Biochemist: The target's only histidine sits on a strand in the binding site, among hydrophobic and basic side chains. The protein is a membrane-anchored ubiquitin-fold protein from Cuscuta sect. Cleistogrammica, and its partner is an 84-residue minibinder.

The target: MIKIKFRLNDGSDIGPADYEDQLTVESLKEKVIAGWPKGKSIVPKEPSELKLISSGKVLENSKTVGQCKLPFSDADDVITMHAVVQLAQTKAKSEKKIDDDPKKKICSCSIL

The starting binder: QNELEGAMDFVEDLLNAIRRRYRNRRAGRYSMREIDELREIMDILFAMMEMMLRRMRFPSRRYERRIRRLRRRDYRLIRELRNQ

The two are predicted to dock like this:
């Protein structure tokens, strides 16, 4: 069991909570999404919309938590990961350049 | 408004984590694929912050300066990673 805290791109946190080291990164993302805090303007729906970063390295879906190089331990034994949300709808627009009205786009992201 | 401060803190912390890994020779070097992926993530984060800034009712030079400073740090770090 590994204790992990996820820092979200709005500066809030999920956890810390215990996770099994044999979970794949994809399964870890599924668990994080299932427990996503209520009231957030940006909410991922599937693992492809979530990037997990541990100690500056983006984690690959197919690896297990144990196969990732764990972050350098500190005194509290909690691993902090950065979690970046990129919604599939927003990703498609990014690839084509964002040309929508910024106010309307933010509402679409609703996220915002 | 407070979300923008949170987003700026997130980016700063992420840049610091990337820099710490880059300096730690035992952690290994970043591949070009990894560097490109990090750049894409940062582009998304800065685009989000710029949208938040534009939606503020009261423009803030303090926030503009901080975002600009973070963007310069990001660019420099990515350049350094590509040179390794």
């Amino acid at each position: 069991m590994i204790k992990i805290k996820f820092r979200l791109n709005d500066g809030s946190d999920i956890g810390p909570a215990d996770y099994e080291d044999q979970l794949t990164v994809e399964s870890l993302k599924e668990k994080v999404i299932a427990g996503w805090p209520k009231g957030k303007s940006i909410v991922p729906k599937e693992p492809s919309e979530l990037k997990l970063i541990s100690s500056g390295k983006v984690l690959e879906n197919s690896k297990t938590v144990g196969q990732c190089k764990l972050p350098f331990s500190d005194a509290d034994d909690v691993i902090t990961m950065h979690a970046v949300v990129q919604l599939a709808q927003t990703k498609a627009k990014s690839e084509k350049k964002i040309d929508d009205d910024p106010k309307k786009k933010i509402c679409s992201c609703s996220i915002l | 408004q407070n979300e923008l401060e949170g987003a700026m803190d997130f980016v700063e912390d992420l840049l610091n984590a990337i820099r710490r890994r880059y300096r730690n020779r035992r952690a290994g070097r970043y591949s070009m694929r990894e560097i490109d992926e990090l750049r894409e993530i940062m582009d998304i984060l800065f685009a989000m912050m710029e949208m938040m800034l534009r939606r503020m009712r009261f423009p803030s030079r303090r926030y503009e300066r901080r975002i600009r400073r973070l963007r310069r740090r990001d660019y420099r770090l990515i350049r350094e990673l590509r040179n390794q």

Structural biologist: Every structure and binding change here comes from computation, with nothing measured at the bench. The binder's first helix lies against the target's Arg7, Ile53 and His82, while its second reaches Lys51, Val58 and Val84. Each trial is made on the best design so far, the incumbent, and compared with it.

Biochemist: Classify the binder's alanine 17 to lysine as affinity-enhancing, affinity-reducing or neutral.

Structural biologist: Strongly affinity-reducing, by prediction. Ala17, on the first helix, only grazes the target's Ser55, Gly56 and His82. Lysine does no more, and the pose shifts. A long, positive side chain may sit badly near the target's Lys57.

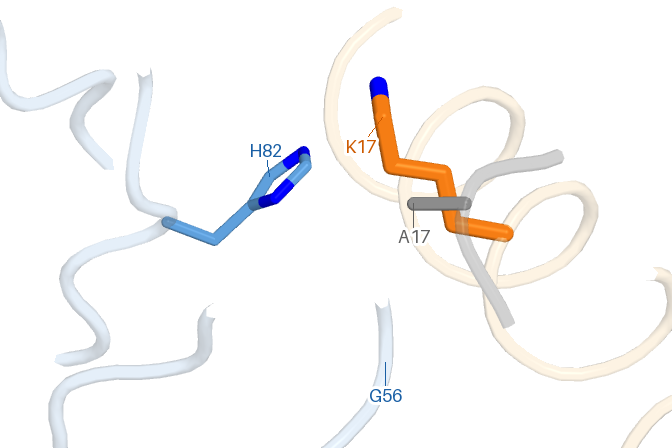
Alanine 17 to lysine beside Gly56 and His82, with the old side chain gray, the new one orange and target residues blue. In every panel, a dashed line is a polar contact in that particular model; some don't hold up in repeat predictions, and the text doesn't count them.

Biochemist: Would leaving phenylalanine 10 to glutamine off a test panel mean missing a better binder?

Structural biologist: No, predicted binding falls sharply. Phe10, also on the first helix, rests against the target's Arg7, Leu8, Asn9, His82 and Val84. With glutamine, no reliable pose emerges. Its amide may be costly to bury there.

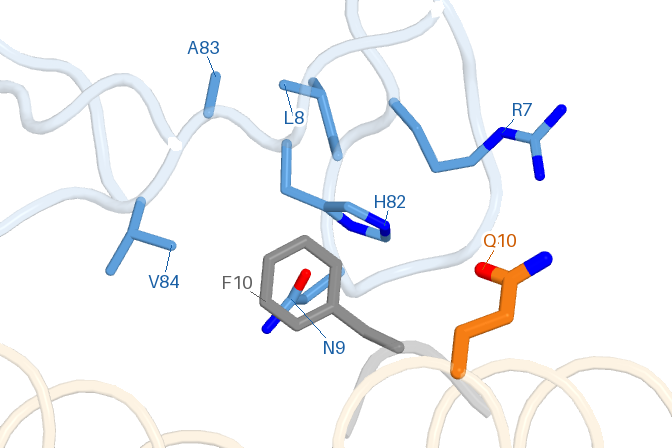
Phenylalanine 10 to glutamine, with the target's Arg7, His82 and Val84.

Biochemist: Would phenylalanine 10 to aspartate hurt how the binder sticks?

Structural biologist: Yes, it's predicted to hurt badly, again leaving the placement uncertain. The target's Arg7 might seem a natural partner, but a carboxylate in the ring's place probably loses too much contact with water.

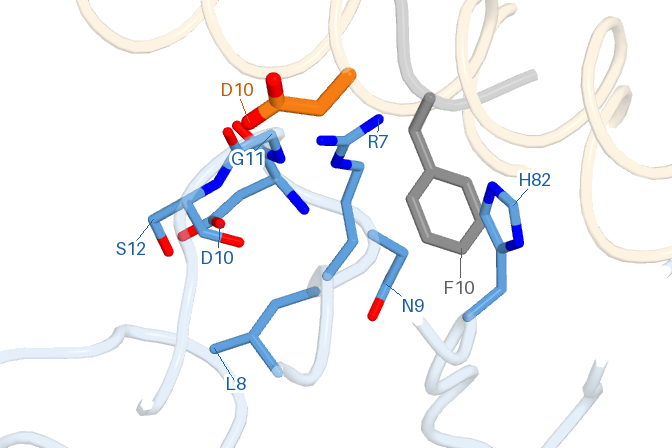
Phenylalanine 10 to aspartate, overlaid on the earlier pose near the target's Arg7, Asp10 and His82.

Biochemist: Does alanine 17 to aspartate weaken or strengthen the grip?

Structural biologist: It strengthens the modelled grip. Where alanine only brushed the surface, aspartate settles against the target's Ser55, although the binder's Asp13 loses its hydrogen bond to His82. A short polar group plausibly suits that serine's loop. The design with Asp17 becomes the incumbent.

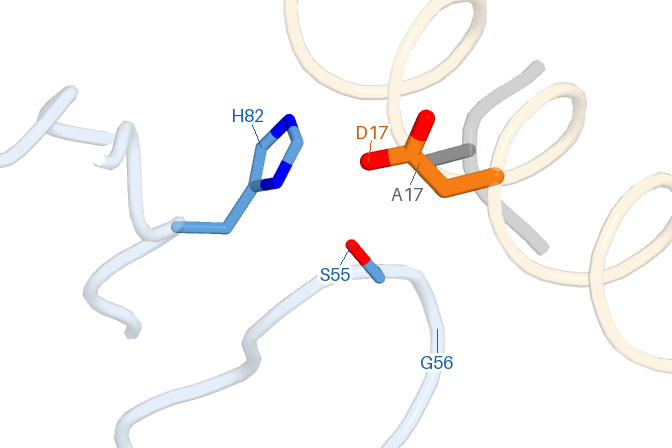
Alanine 17 to aspartate, with the target's Ser55, Gly56 and His82.

Biochemist: How would you classify leucine 45 to tryptophan?

Structural biologist: As heavily reducing predicted affinity. Both side chains reach from the second helix to the target's Asn9 and Val84, and the binder's Ile44 even gains contact with Thr90. The contacts don't explain the loss, though the indole may be too bulky to seat well.

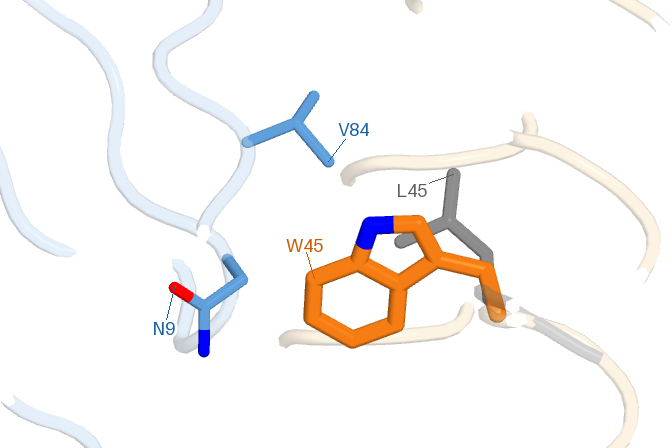
Leucine 45 to tryptophan, with the target's Asn9 and Val84.

Biochemist: If I drop phenylalanine 10 to tyrosine, do I miss a better binder?

Structural biologist: No, drop it; computed binding declines steeply, and the complex has no dependable pose. Tyrosine keeps the ring that lay against the target's Arg7 and His82, so I suspect its hydroxyl lacks either room or a partner.

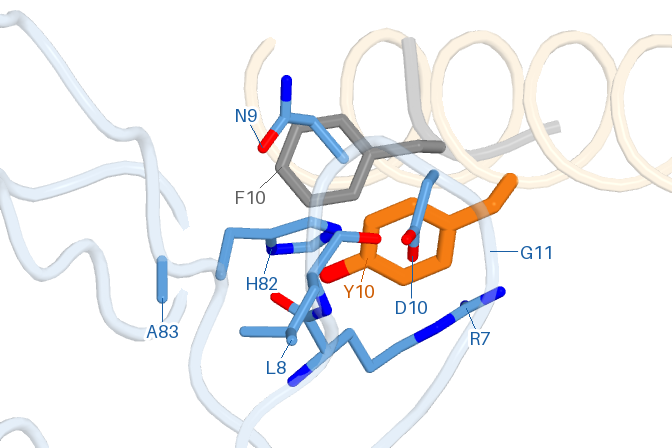
Phenylalanine 10 to tyrosine, overlaid on the earlier pose near the target's Arg7, Asn9 and His82.

Biochemist: Would leucine 14 to threonine hurt binding?

Structural biologist: No, likely no real effect in the model. Leu14 sits on the first helix against the target's Ile53 and His82, which the shorter threonine hardly reaches. Snug packing here seems dispensable, but with no gain, leucine stays.

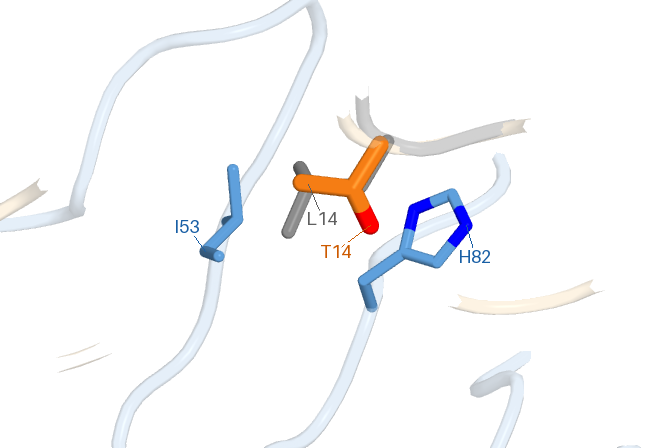
Leucine 14 to threonine, with the target's Ile53 and His82.

Biochemist: Which way does aspartate 17 to serine move the grip?

Structural biologist: Neither; the predicted grip is essentially unchanged. Serine trades aspartate's contact with the target's Ser55 for a light touch on Ser55, Gly56 and His82, while the binder's Arg21 comes against Gly56. That suggests small size and polarity matter more than negative charge. Asp17 remains.

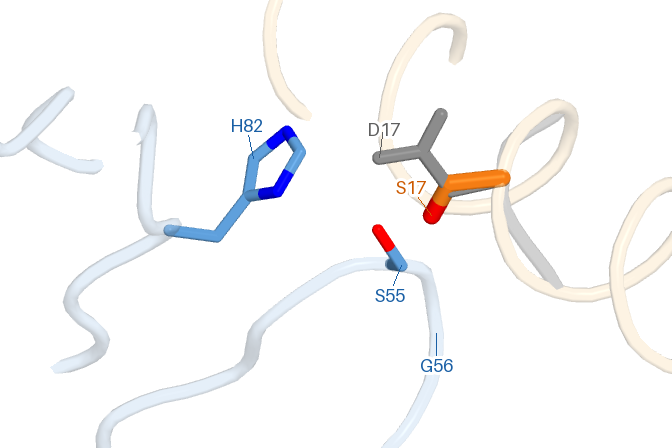
Aspartate 17 to serine, with the target's Ser55, Gly56 and His82.

Biochemist: Is leucine 38 to valine enhancing, reducing or neutral?

Structural biologist: Neutral, as computed. In this incumbent, Leu38 on the second helix only skims the target's Gly56 and Val58, so valine gives up little by losing touch. Elsewhere, the binder's Glu40 gains a hydrogen bond to Gln86. The incumbent stands.

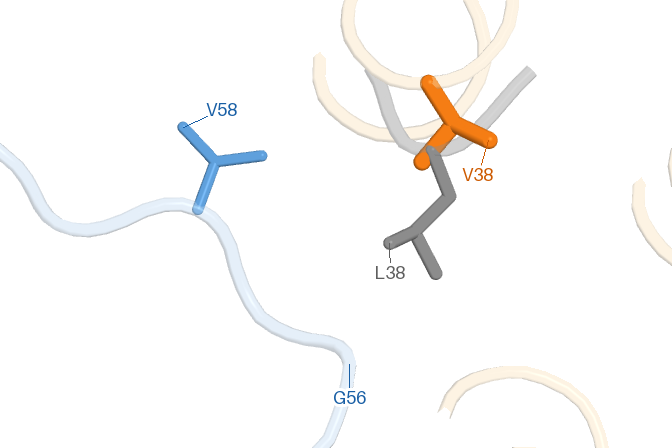
Leucine 38 to valine, with the target's Gly56 and Val58.

Biochemist: Would skipping alanine 7 to leucine cost me a better binder?

Structural biologist: No, it's expected to bind about the same. The binder's Ala7, early in the first helix, grazes the target's Asn9 and Asp10. Leucine presses on Asn9, but a polar loop probably offers it little reward. The binder's Glu40 also ends up near the target's similarly charged Glu95.

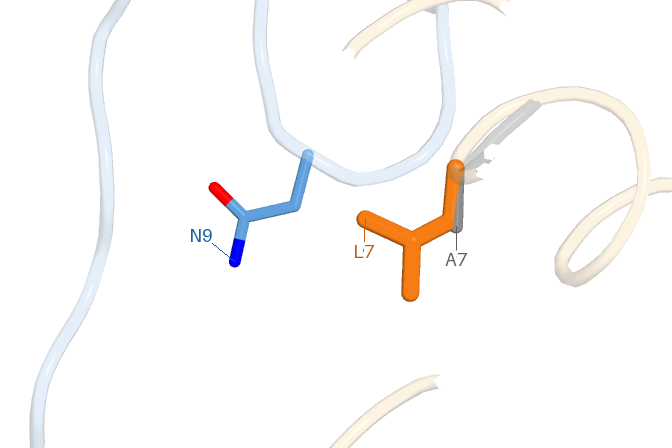
Alanine 7 to leucine, with the target's Asn9.

Biochemist: Would aspartate 17 to valine make the binder stick less well?

Structural biologist: Yes, it's predicted to hurt. Valine still meets the target's Ser55. The binder's Asp13 regains its hydrogen bond to His82 and its Arg21 reaches Gly56, while its Ile18 loses Gly56. Since aspartate and serine both do better, I infer that this spot prefers a small polar group to a branched hydrocarbon.

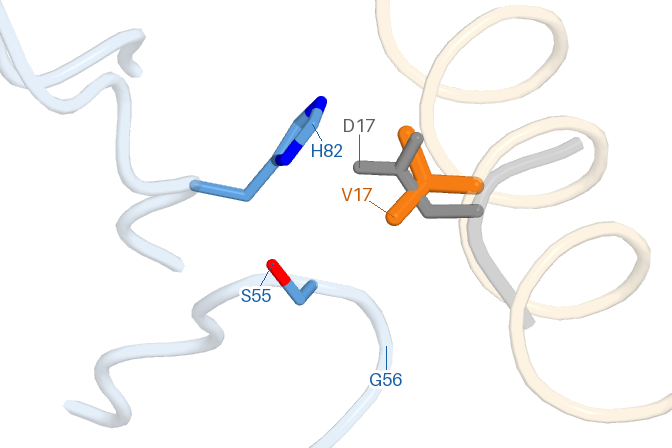
Aspartate 17 to valine, with the target's Ser55, Gly56 and His82.

Biochemist: Does the binder's arginine 57 to proline loosen or tighten its hold?

Structural biologist: It tightens the predicted hold. Neither residue has a lasting target contact from this binder loop, but the binder's Met48 now meets the target's Ile42. Proline may stiffen the loop and help position the second helix, though that is conjecture. Pro57 joins Asp17 in the new incumbent.

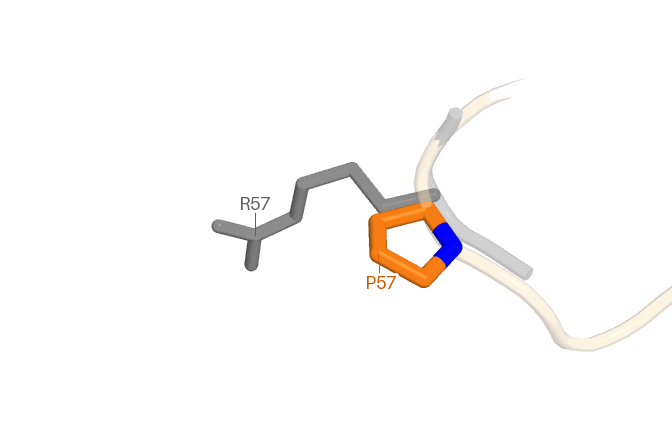
Arginine 57 to proline in the binder, with no target residue close enough to draw.

Biochemist: Classify phenylalanine 10 to alanine.

Structural biologist: Neutral, by prediction. Alanine keeps contact with the target's Arg7 and gives up Leu8, Asn9, His82 and Val84. So this incumbent can spare the ring, and the earlier losses may reflect polar groups arriving more than the ring leaving. Those trials used earlier incumbents, however. Phe10 stays.

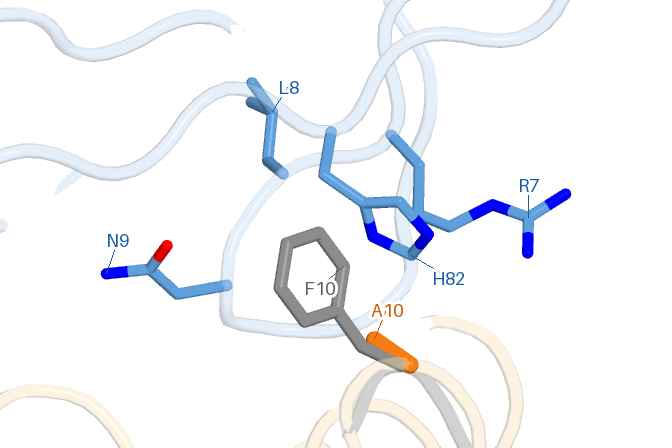
Phenylalanine 10 to alanine, with the target's Arg7, Leu8, Asn9 and His82.

Biochemist: Would I miss a better binder by omitting aspartate 43 to asparagine?

Structural biologist: No, modelled binding is about the same. Neither side chain engages the target steadily from this point on the second helix, so removing the charge presumably changes little.

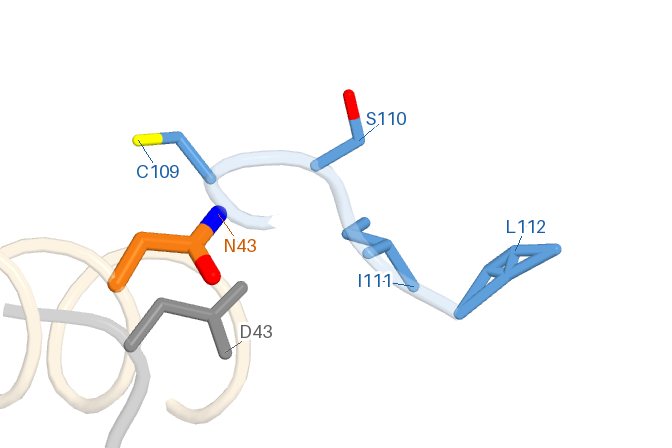
Aspartate 43 to asparagine, with the target's Cys109 through Leu112.

Biochemist: Would phenylalanine 10 to lysine harm binding?

Structural biologist: Yes, severely in the prediction, and no trustworthy pose remains. Lysine would put a positive charge where the ring lay beside the target's Arg7. Because this same incumbent accepts alanine, the incoming side chain is the likelier cause.

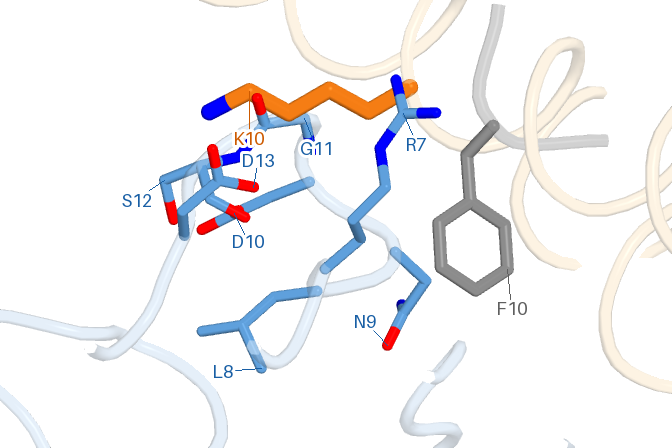
Phenylalanine 10 to lysine, overlaid on the earlier pose near the target's Arg7, Asn9 and Asp10.

Biochemist: Does arginine 39 to serine strengthen or weaken the grip?

Structural biologist: Neither; the computed grip holds level. This second-helix position has no persistent target contact before or after, which would explain its indifference to length and charge.

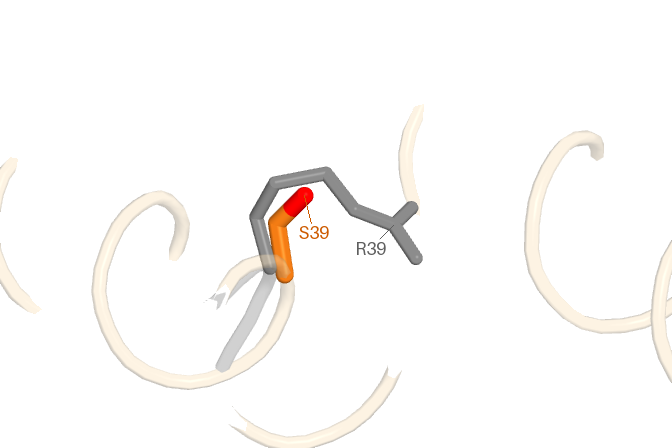
Arginine 39 to serine in the binder, with no target residue close enough to draw.

Biochemist: Which class does isoleucine 44 to leucine fall into?

Structural biologist: Neutral for predicted affinity. Either isomer lies against the target's Gln86 from the second helix. The binder's Met48 loses Ile42 without evident cost, which cautions against crediting that contact for the proline's benefit. Ile44 is retained.

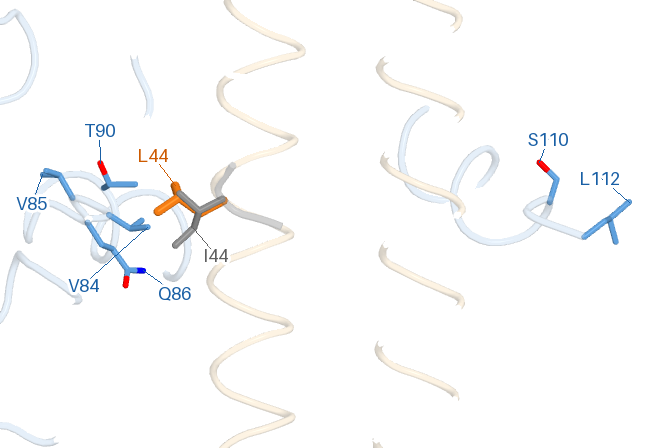
Isoleucine 44 to leucine, with the target's Val84, Gln86 and Thr90.

Biochemist: Would cutting phenylalanine 10 to valine from the panel lose a better binder?

Structural biologist: No, it's predicted to bind much like the incumbent. Valine keeps the target's Arg7 and His82 but not Leu8, Asn9 or Val84. The binder's Asp13 also loses its salt bridge to Arg7, and its Ile18 slips off Gly56. As with alanine, a purely nonpolar replacement seems acceptable.

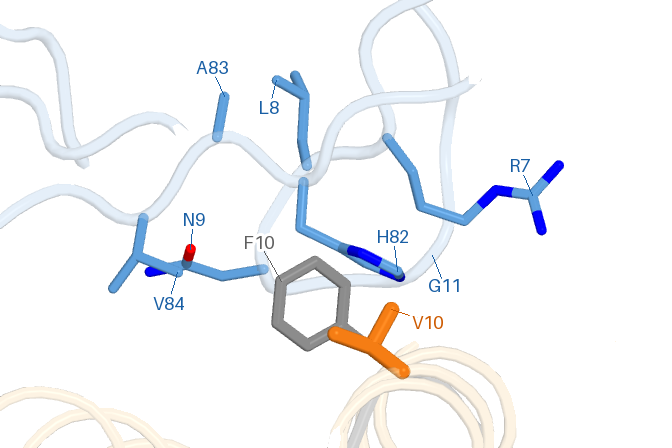
Phenylalanine 10 to valine, with the target's Arg7, His82 and Val84.

Biochemist: Would leucine 38 to alanine hurt the binder's hold?

Structural biologist: Yes, it's expected to hurt. In this incumbent Leu38 rests on the target's Val58, and alanine loses that contact, though a like-charge approach between the binder's Glu34 and the target's Glu60 also disappears. Valine lost touch harmlessly in an earlier incumbent, so contact alone may not explain this. Some hydrophobic bulk could be needed to support the binder's helices.

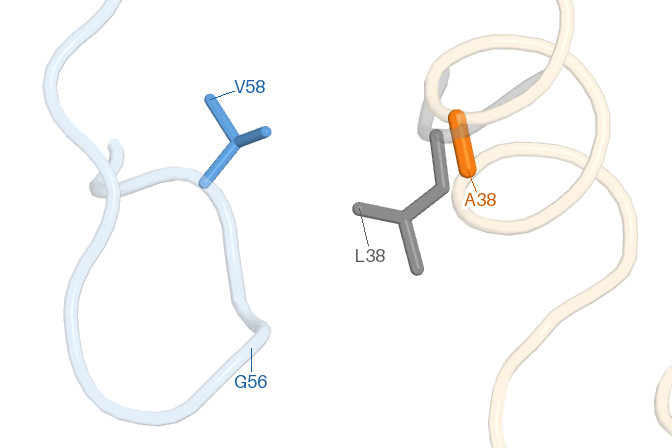
Leucine 38 to alanine, with the target's Gly56 and Val58.

Biochemist: Which design comes out best overall?

Structural biologist: The one carrying alanine 17 to aspartate and arginine 57 to proline. It is predicted to bind far better than the start, with a confidently modelled interface.

Its sequence: QNELEGAMDFVEDLLNDIRRRYRNRRAGRYSMREIDELREIMDILFAMMEMMLRRMPFPSRRYERRIRRLRRRDYRLIRELRNQ

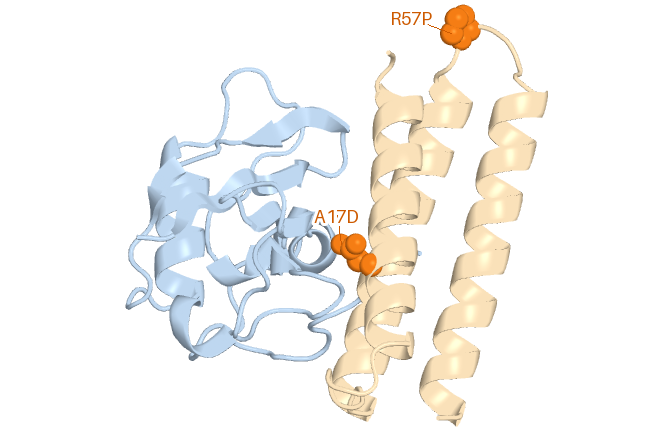
The whole final complex, with the target pale blue, the binder pale orange and the side chains that differ from the start as orange spheres.

Biochemist: What does this target want from a binder?

Structural biologist: The predictions favor a nonpolar face across its strands. The binder's Phe10 and Leu14 cover the area around the target's His82, while its Ile41 and Leu45 meet Val84. Around these, the binder's Asp13, Arg33, Glu34 and Glu37 form salt bridges with the target's Arg7, Glu60, Lys57 and Lys51, respectively, and its Tyr30 hydrogen-bonds to the Gly56 backbone. Those polar contacts and Ile41 were never tested by replacement.

Binder position 10 should be nonpolar, though it can be small, and position 14 tolerates threonine. Position 17 does best with a short polar residue, aspartate or serine, beside the target's Ser55. Position 38 favors leucine or valine, position 45 leucine, and the loop at 57 proline. The models argue against polar or charged groups at 10, even tyrosine's hydroxyl, and against lysine or valine at 17, alanine at 38 and tryptophan at 45.